# Mutating a minibinder against a mycobacterial NTF2 family protein

The target is a nuclear transport factor 2 family protein from Mycobacterium.

Target sequence: MYSRDELVAAHDHFMEVSQAAQHGGDWDDYCDLFTEDAVYVEHFLGVSHGREEIKKWFIPAMSAWPQMRYPLRWRTFDEQGGLVVFGVGNDMPDVDGNGPYSVESWTLLEYAGDNQWSREEDIYNPDTMLKMLGRWCEAAGIEFPVPPEPQT

Starting binder sequence: SEEAKEDKFPIELLLKMIKKYDPDVMEKVESFIKEHKDYEKVAELAADLKRKSKRYIVRQLLEQVINAARRLAEM

Modelled complex:
Amino acid sequence: MYSRDELVAAHDHFMEVSQAAQHGGDWDDYCDLFTEDAVYVEHFLGVSHGREEIKKWFIPAMSAWPQMRYPLRWRTFDEQGGLVVFGVGNDMPDVDGNGPYSVESWTLLEYAGDNQWSREEDIYNPDTMLKMLGRWCEAAGIEFPVPPEPQT
Amino acid sequence: SEEAKEDKFPIELLLKMIKKYDPDVMEKVESFIKEHKDYEKVAELAADLKRKSKRYIVRQLLEQVINAARRLAEM
């Protein structure tokens, strides 16, 4: 359905907007990369339907972890399905020298053209993620933020 | 040790999270753990509570309680 070159360029743009949001703390432009009727599946936390629901959930969720960084580790493309699948780190700073504090997650994006995405799925091992984040919060002296619940 | 702390931390963290969404489920699991040292039975209770729970996040958190309890039962 889409050429490899178009998917690569669109995903490069997605990652650029994500990087800006990670450092600026403003995820609004990132959320605007989803179509109005997009579906966001966070496999541990639940599902959001539509850009407005995504914004209401995602922005507080990301704001709970302002120090987290998401470096791209690998990616692959399914041109026929218009899909990008990629792995990112979920990296917290090494505040006590006992790091690394990192867990990899996998993301699937479904492309809708025009640098927009109709679907995101995030998946990771929740046990490994919660252990890492719990250990980090203890090291940093921060109370663990309870995640906002997406509408399902 | 850090390893022992890590094993205990997931259950305590999970109960704190469950408390925000469903305090009654949290209290049932916490009370059972305080009264019993049989983590296989803790996993069974969490599985039963998961089947009865309607909220997705509570079901997911109870799944993590099941996993943690099974690891503790193997120790």
């Amino acid at each position: 359905m889409y050429s490899r070159d178009e998917l690569v360029a669109a995903h490069d743009h997605f990652m650029e907007v994500s990087q800006a949001a990670q450092h600026g703390g403003d995820w609004d432009d990132y959320c605007d990369l989803f179509t109005e009727d997009a579906v966001y599946v966070e496999h541990f936390l639940g599902v959001s339907h539509g850009r407005e629901e995504i914004k209401k959930w995602f922005i507080p969720a990301m704001s709970a972890w302002p120090q987290m960084r998401y470096p791209l580790r690998w990616r692959t493309f399914d041109e026929q399905g218009g899909l990008v699948v990629f792995g990112v780190g979920n990296d917290m700073p090494d505040v006590d020298g006992n790091g690394p504090y990192s867990v990899e997650s996998w993301t699937l994006l479904e492309y809708a053209g025009d640098n927009q995405w109709s679907r995101e799925e995030d998946i990771y091992n929740p046990d490994t993620m919660l252990k890492m984040l719990g250990r980090w919060c203890e090291a940093a002296g921060i109370e663990f933020p309870v995640p906002p619940e997406p509408q399902t | 040790s850090e390893e022992a702390k890590e094993d205990k931390f997931p259950i305590e963290l999970l109960l704190k999270m469950i408390k925000k969404y469903d305090p009654d489920v949290m209290e049932k699991v916490e009370s059972f753990i305080k009264e019993h040292k049989d983590y296989e039975k803790v996993a069974e209770l969490a599985a039963d509570l998961k089947r009865k729970s309607k909220r997705y996040i509570v079901r997911q958190l109870l799944e993590q309680v099941i996993n943690a309890a099974r690891r503790l039962a193997e120790m």

All structures and binding outcomes described here are computed predictions, and none has been measured.

1. Mutating the binder from Y to L at position 56 and Q to Y at position 64 is predicted to be strongly deleterious. In the starting design, these helix 4 residues hydrogen-bond to the target backbone, Y56 at H43 and Q64 at D127, and Q64 also lies against target F44 and P126. The variant cannot be placed reliably, and neither mutation can be blamed alone. The starting design remains the baseline.

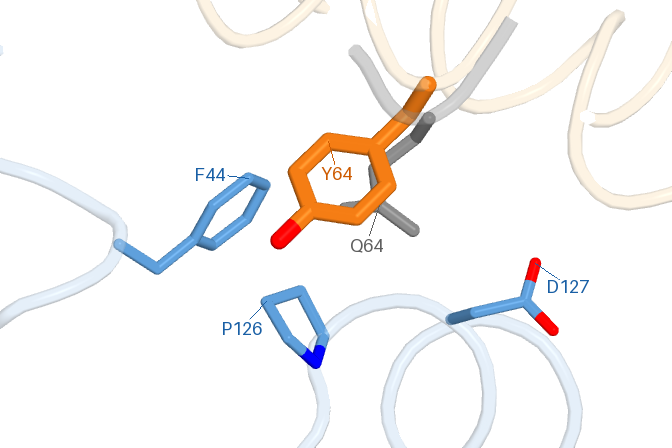
Q to Y at position 64 beside target F44, P126 and D127, with the old side chain gray, the new one orange and target residues blue. The close-ups each come from a single predicted structure, whose polar contacts are dashed; only those that persist from model to model count as bonds in the text.

2. D to E at position 24 is predicted to be neutral, so the baseline stays. Neither acid holds a contact with the target from this helix 2 position, which may explain the tolerance, although binder Q64 loses its hydrogen bond to target D127.

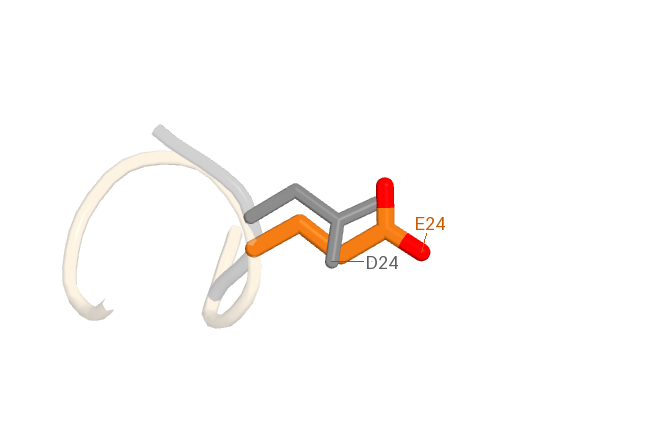
D to E at position 24, with no target residue near enough to draw.

3. Together, K to H at position 5, F to L at position 9, Y to L at position 21 and R to F at position 55 are predicted to be strongly deleterious. Leucine cannot reproduce binder Y21's hydrogen bond to the backbone of target P147, nor phenylalanine binder R55's salt bridge to target E149. These are plausible costs, but there is no dependable complex in which to check them.

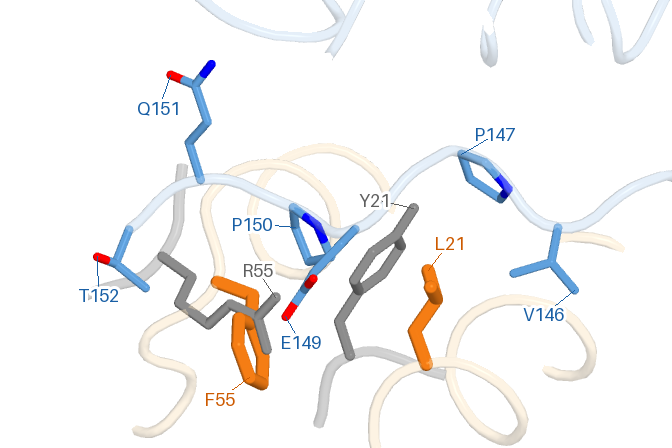
Y to L at position 21 and R to F at position 55, near target V146, P147 and E149.

4. A variant with E to D at position 6, P to L at position 10, Q to G at position 60 and L to A at position 61 is predicted to be strongly beneficial and becomes the baseline. On helix 1, D6 gains a salt bridge to target R135, and L10 covers target D127, L130 and K131, where proline met only K131. G60 gives up glutamine's hydrogen bond to target H43 and, like A61, only grazes target F44. A better seated helix 1 may outweigh that loss, though no mutation can take individual credit.

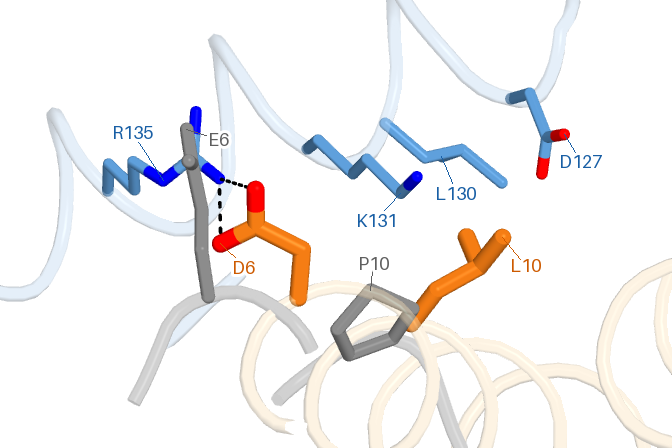
P to L at position 10 and E to D at position 6, with target D127, L130, K131 and R135.

5. Combining K to E at position 20, I to K at position 57, G to A at position 60 and R to T at position 71 is predicted to be strongly deleterious. In the baseline, K20 contacts target V146, I57 rests on target L45 and E149, and R71 pairs with target D127. Altering the charge at all of these sites may be why no convincing complex emerges.

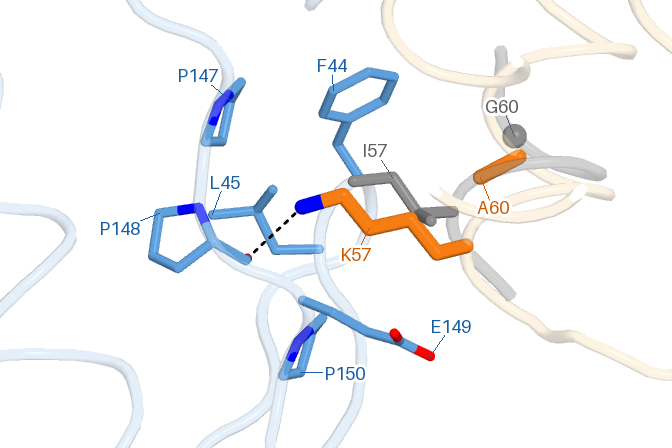
I to K at position 57 and G to A at position 60, near target F44, L45 and E149.

6. F to M at position 9 is predicted to be beneficial and is carried forward. The ring lay over target G134, R135 and E138, whereas methionine settles on K131 and G134. A flexible nonpolar chain may better fit the hollow that glycine leaves in the target helix.

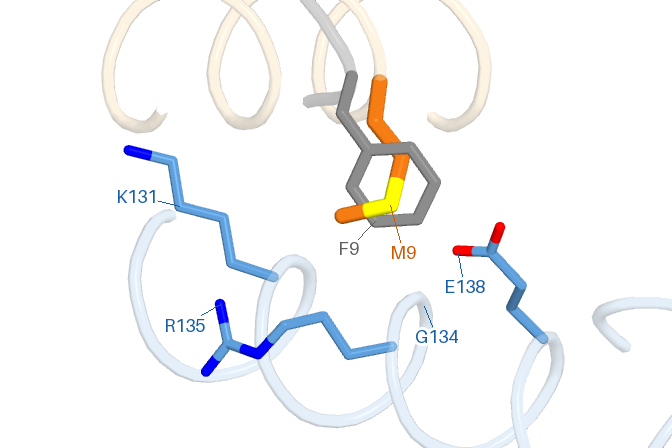
F to M at position 9, with target K131, G134, R135 and E138.

7. Against this new baseline, Y to Q at position 56 is predicted to be deleterious. Glutamine keeps the hydrogen bond to the backbone of target H43 but loses the ring's packing along H43 to G46, and binder Y21 loses its hydrogen bond to target E149. The reduced packing in this variant is a likely cost.

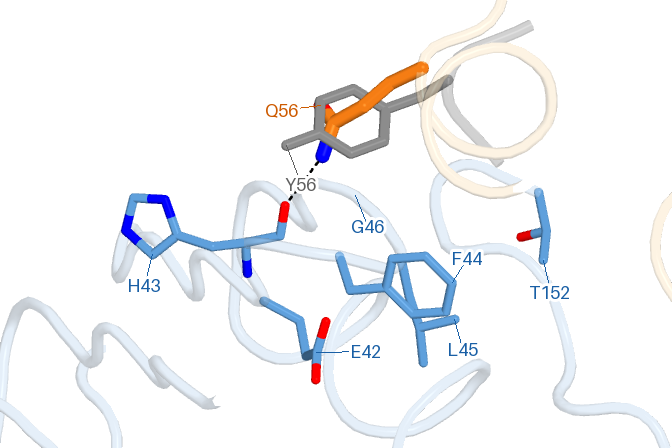
Y to Q at position 56, beside target H43, F44, L45 and G46.

8. For E to R at position 12, the prediction is neutral, and the mutation is not kept. Arginine forms a salt bridge with target E138 where glutamate had no lasting contact. An ion pair at the rim may gain little over the same charges in water.

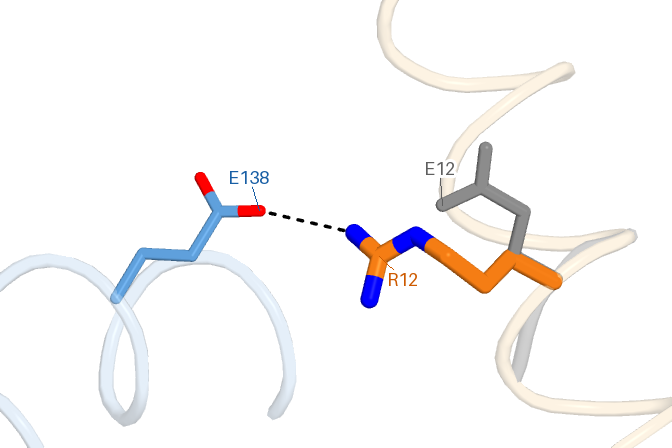
E to R at position 12, with target E138.

9. R to L at position 55 is predicted to be strongly deleterious. This binder loop residue loses its salt bridge to target E149, and leucine finds no replacement contact. Because it is the only mutation, this ion pair appears to matter considerably.

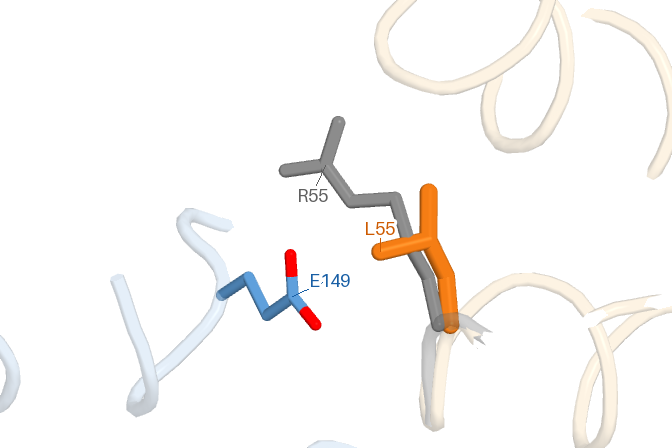
R to L at position 55, with target E149.

10. Pairing D to E at position 6 with L to E at position 14 is predicted to be strongly deleterious. Binder E6 still lies against target K131 but no longer pairs with R135, while binder E14 brings a carboxylate against the nonpolar target L130. Either the lost bridge or the poorly matched charge could be responsible.

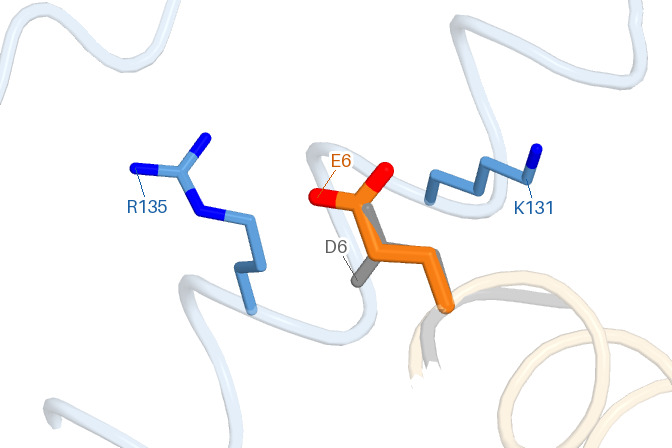
D to E at position 6, with target K131 and R135.

11. With M to N at position 17 and I to L at position 57, the variant is predicted to be strongly deleterious. Baseline M17 reaches a hydrophobic patch of target F44, V146 and P147, which a short, polar asparagine probably suits poorly. Leucine also changes the shape presented to target L45, and no reliable placement is available to separate the effects.

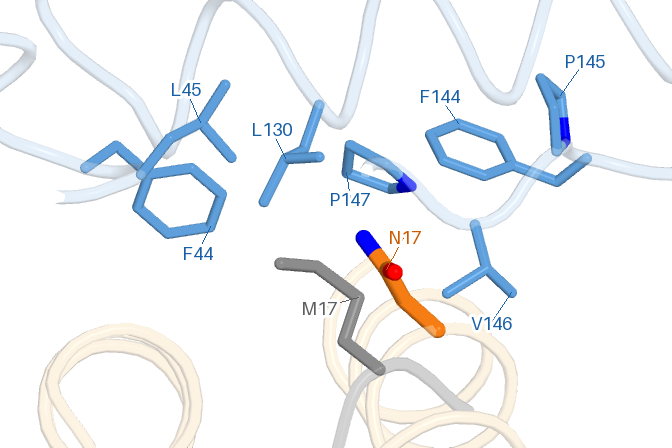
M to N at position 17, among target F44, L130, F144, V146 and P147.

12. K to A at position 16, K to A at position 20, Y to I at position 21 and Y to A at position 56 are jointly predicted to be strongly deleterious. In the baseline, K16, K20 and Y21 hold the target loop from E143 to E149 through polar bonds and packing, while Y56 covers target H43 to G46. Removing those polar groups and much of the bulk may explain why the binder has no well-defined position.

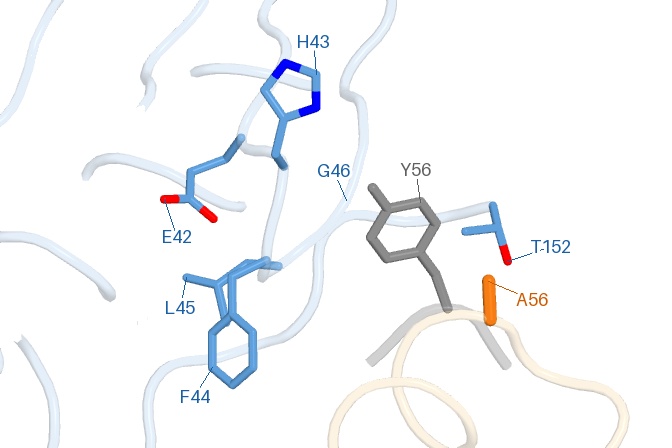
Y to A at position 56, beside target H43, F44, L45 and G46.

13. M to D at position 9 is predicted to be deleterious. Packing on target K131 and G134 disappears, and the aspartate sits near target E138, which probably repels it. Binder D6 also loses its bridge to target R135, and binder Y21 its hydrogen bond to target E149.

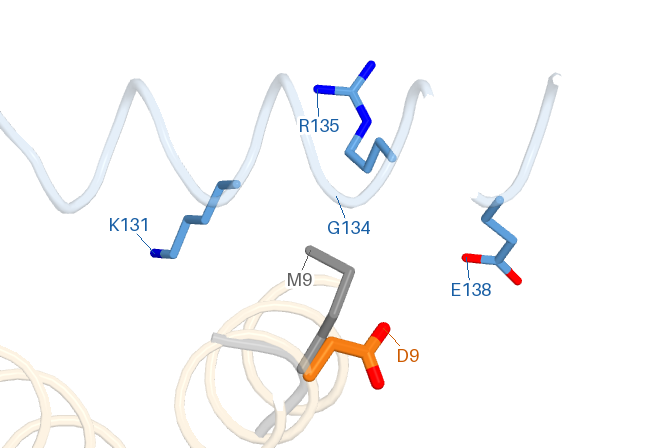
M to D at position 9, with target K131, G134, R135 and E138.

14. Changing R to F at position 71 is predicted to be strongly deleterious. Arginine pairs with target D127 despite the nearby positive charge of target K131, whereas phenylalanine makes no stable contact. Binder Y21's hydrogen bond to target E149 goes too. The salt bridge seems worth more than the repulsion costs.

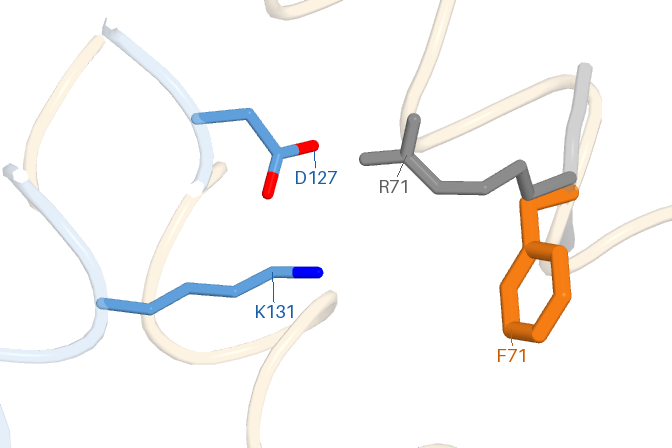
R to F at position 71, with target D127 and K131.

15. L to A at position 14 with Y to Q at position 56 is predicted to be beneficial, and both enter the baseline. A14 withdraws from target L130. Q56 keeps the hydrogen bond to target H43 and now packs against L45 and G46, while binder Q64 regains its bond to the backbone of target D127. Q56 alone is predicted to be deleterious on the same baseline in variant 7, so A14 makes the difference in its presence, perhaps by letting the helices settle differently. Whether A14 would help on its own is untested.

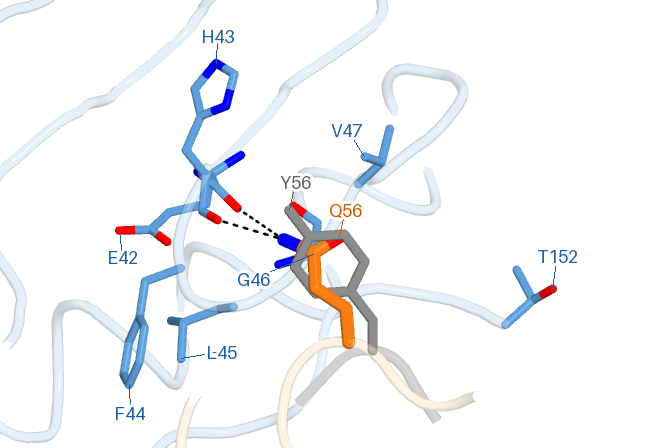
Y to Q at position 56, near target H43, L45, G46 and V47.

16. L to F at position 10 is predicted to be strongly deleterious. Phenylalanine still touches target D127 and L130 but loses K131. Binder M9 also leaves target K131, and binder M17 leaves target V146, suggesting that the larger ring displaces helix 1.

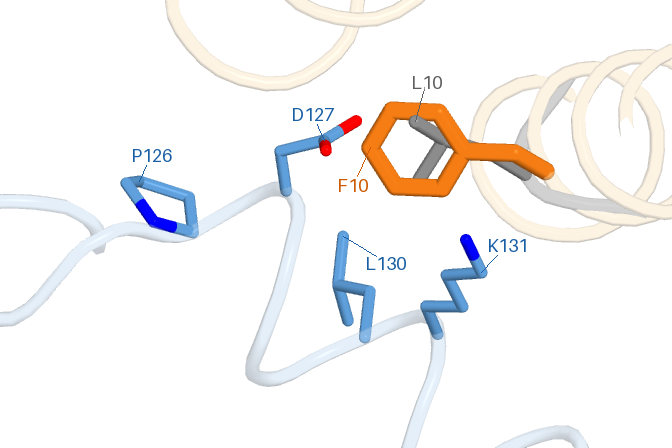
L to F at position 10, with target P126, D127, L130 and K131.

The best design is variant 15, which has a confidently modelled interface and is predicted to be far better than the start. It carries D6, L10, G60 and A61 from variant 4, M9 from variant 6, and its own A14 and Q56.

Final binder sequence: SEEAKDDKMLIELALKMIKKYDPDVMEKVESFIKEHKDYEKVAELAADLKRKSKRQIVRGALEQVINAARRLAEM

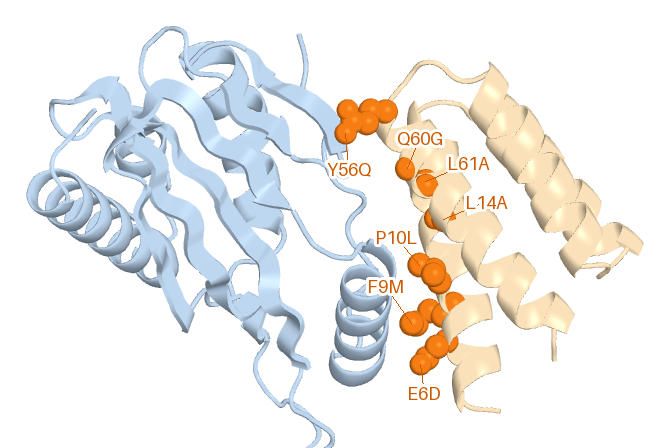
The whole final complex, with the target pale blue, the binder pale orange and side chains that differ from the start as orange spheres.

Against this target, the predictions favor aliphatic side chains along binder helix 1: M9 and L10 against the target helix around L130, K131 and G134, L13 on target F144, and M17 in the patch formed by target F44, V146 and P147. Around these they favor complementary charges, most clearly binder R55 for target E149 and binder R71 for target D127, and less certainly binder D6 for target R135. The best design also offers hydrogen bonds to the target backbone from Y21, Q56 and Q64, with glutamine preferred over tyrosine at position 56 only alongside A14. The predictions argue against an acid at binder position 9, a bulky ring at position 10 and nonpolar replacements for R55 or R71. An acid at position 14 and a short polar residue at position 17 also look unfavorable, though each appears only in combination with another mutation.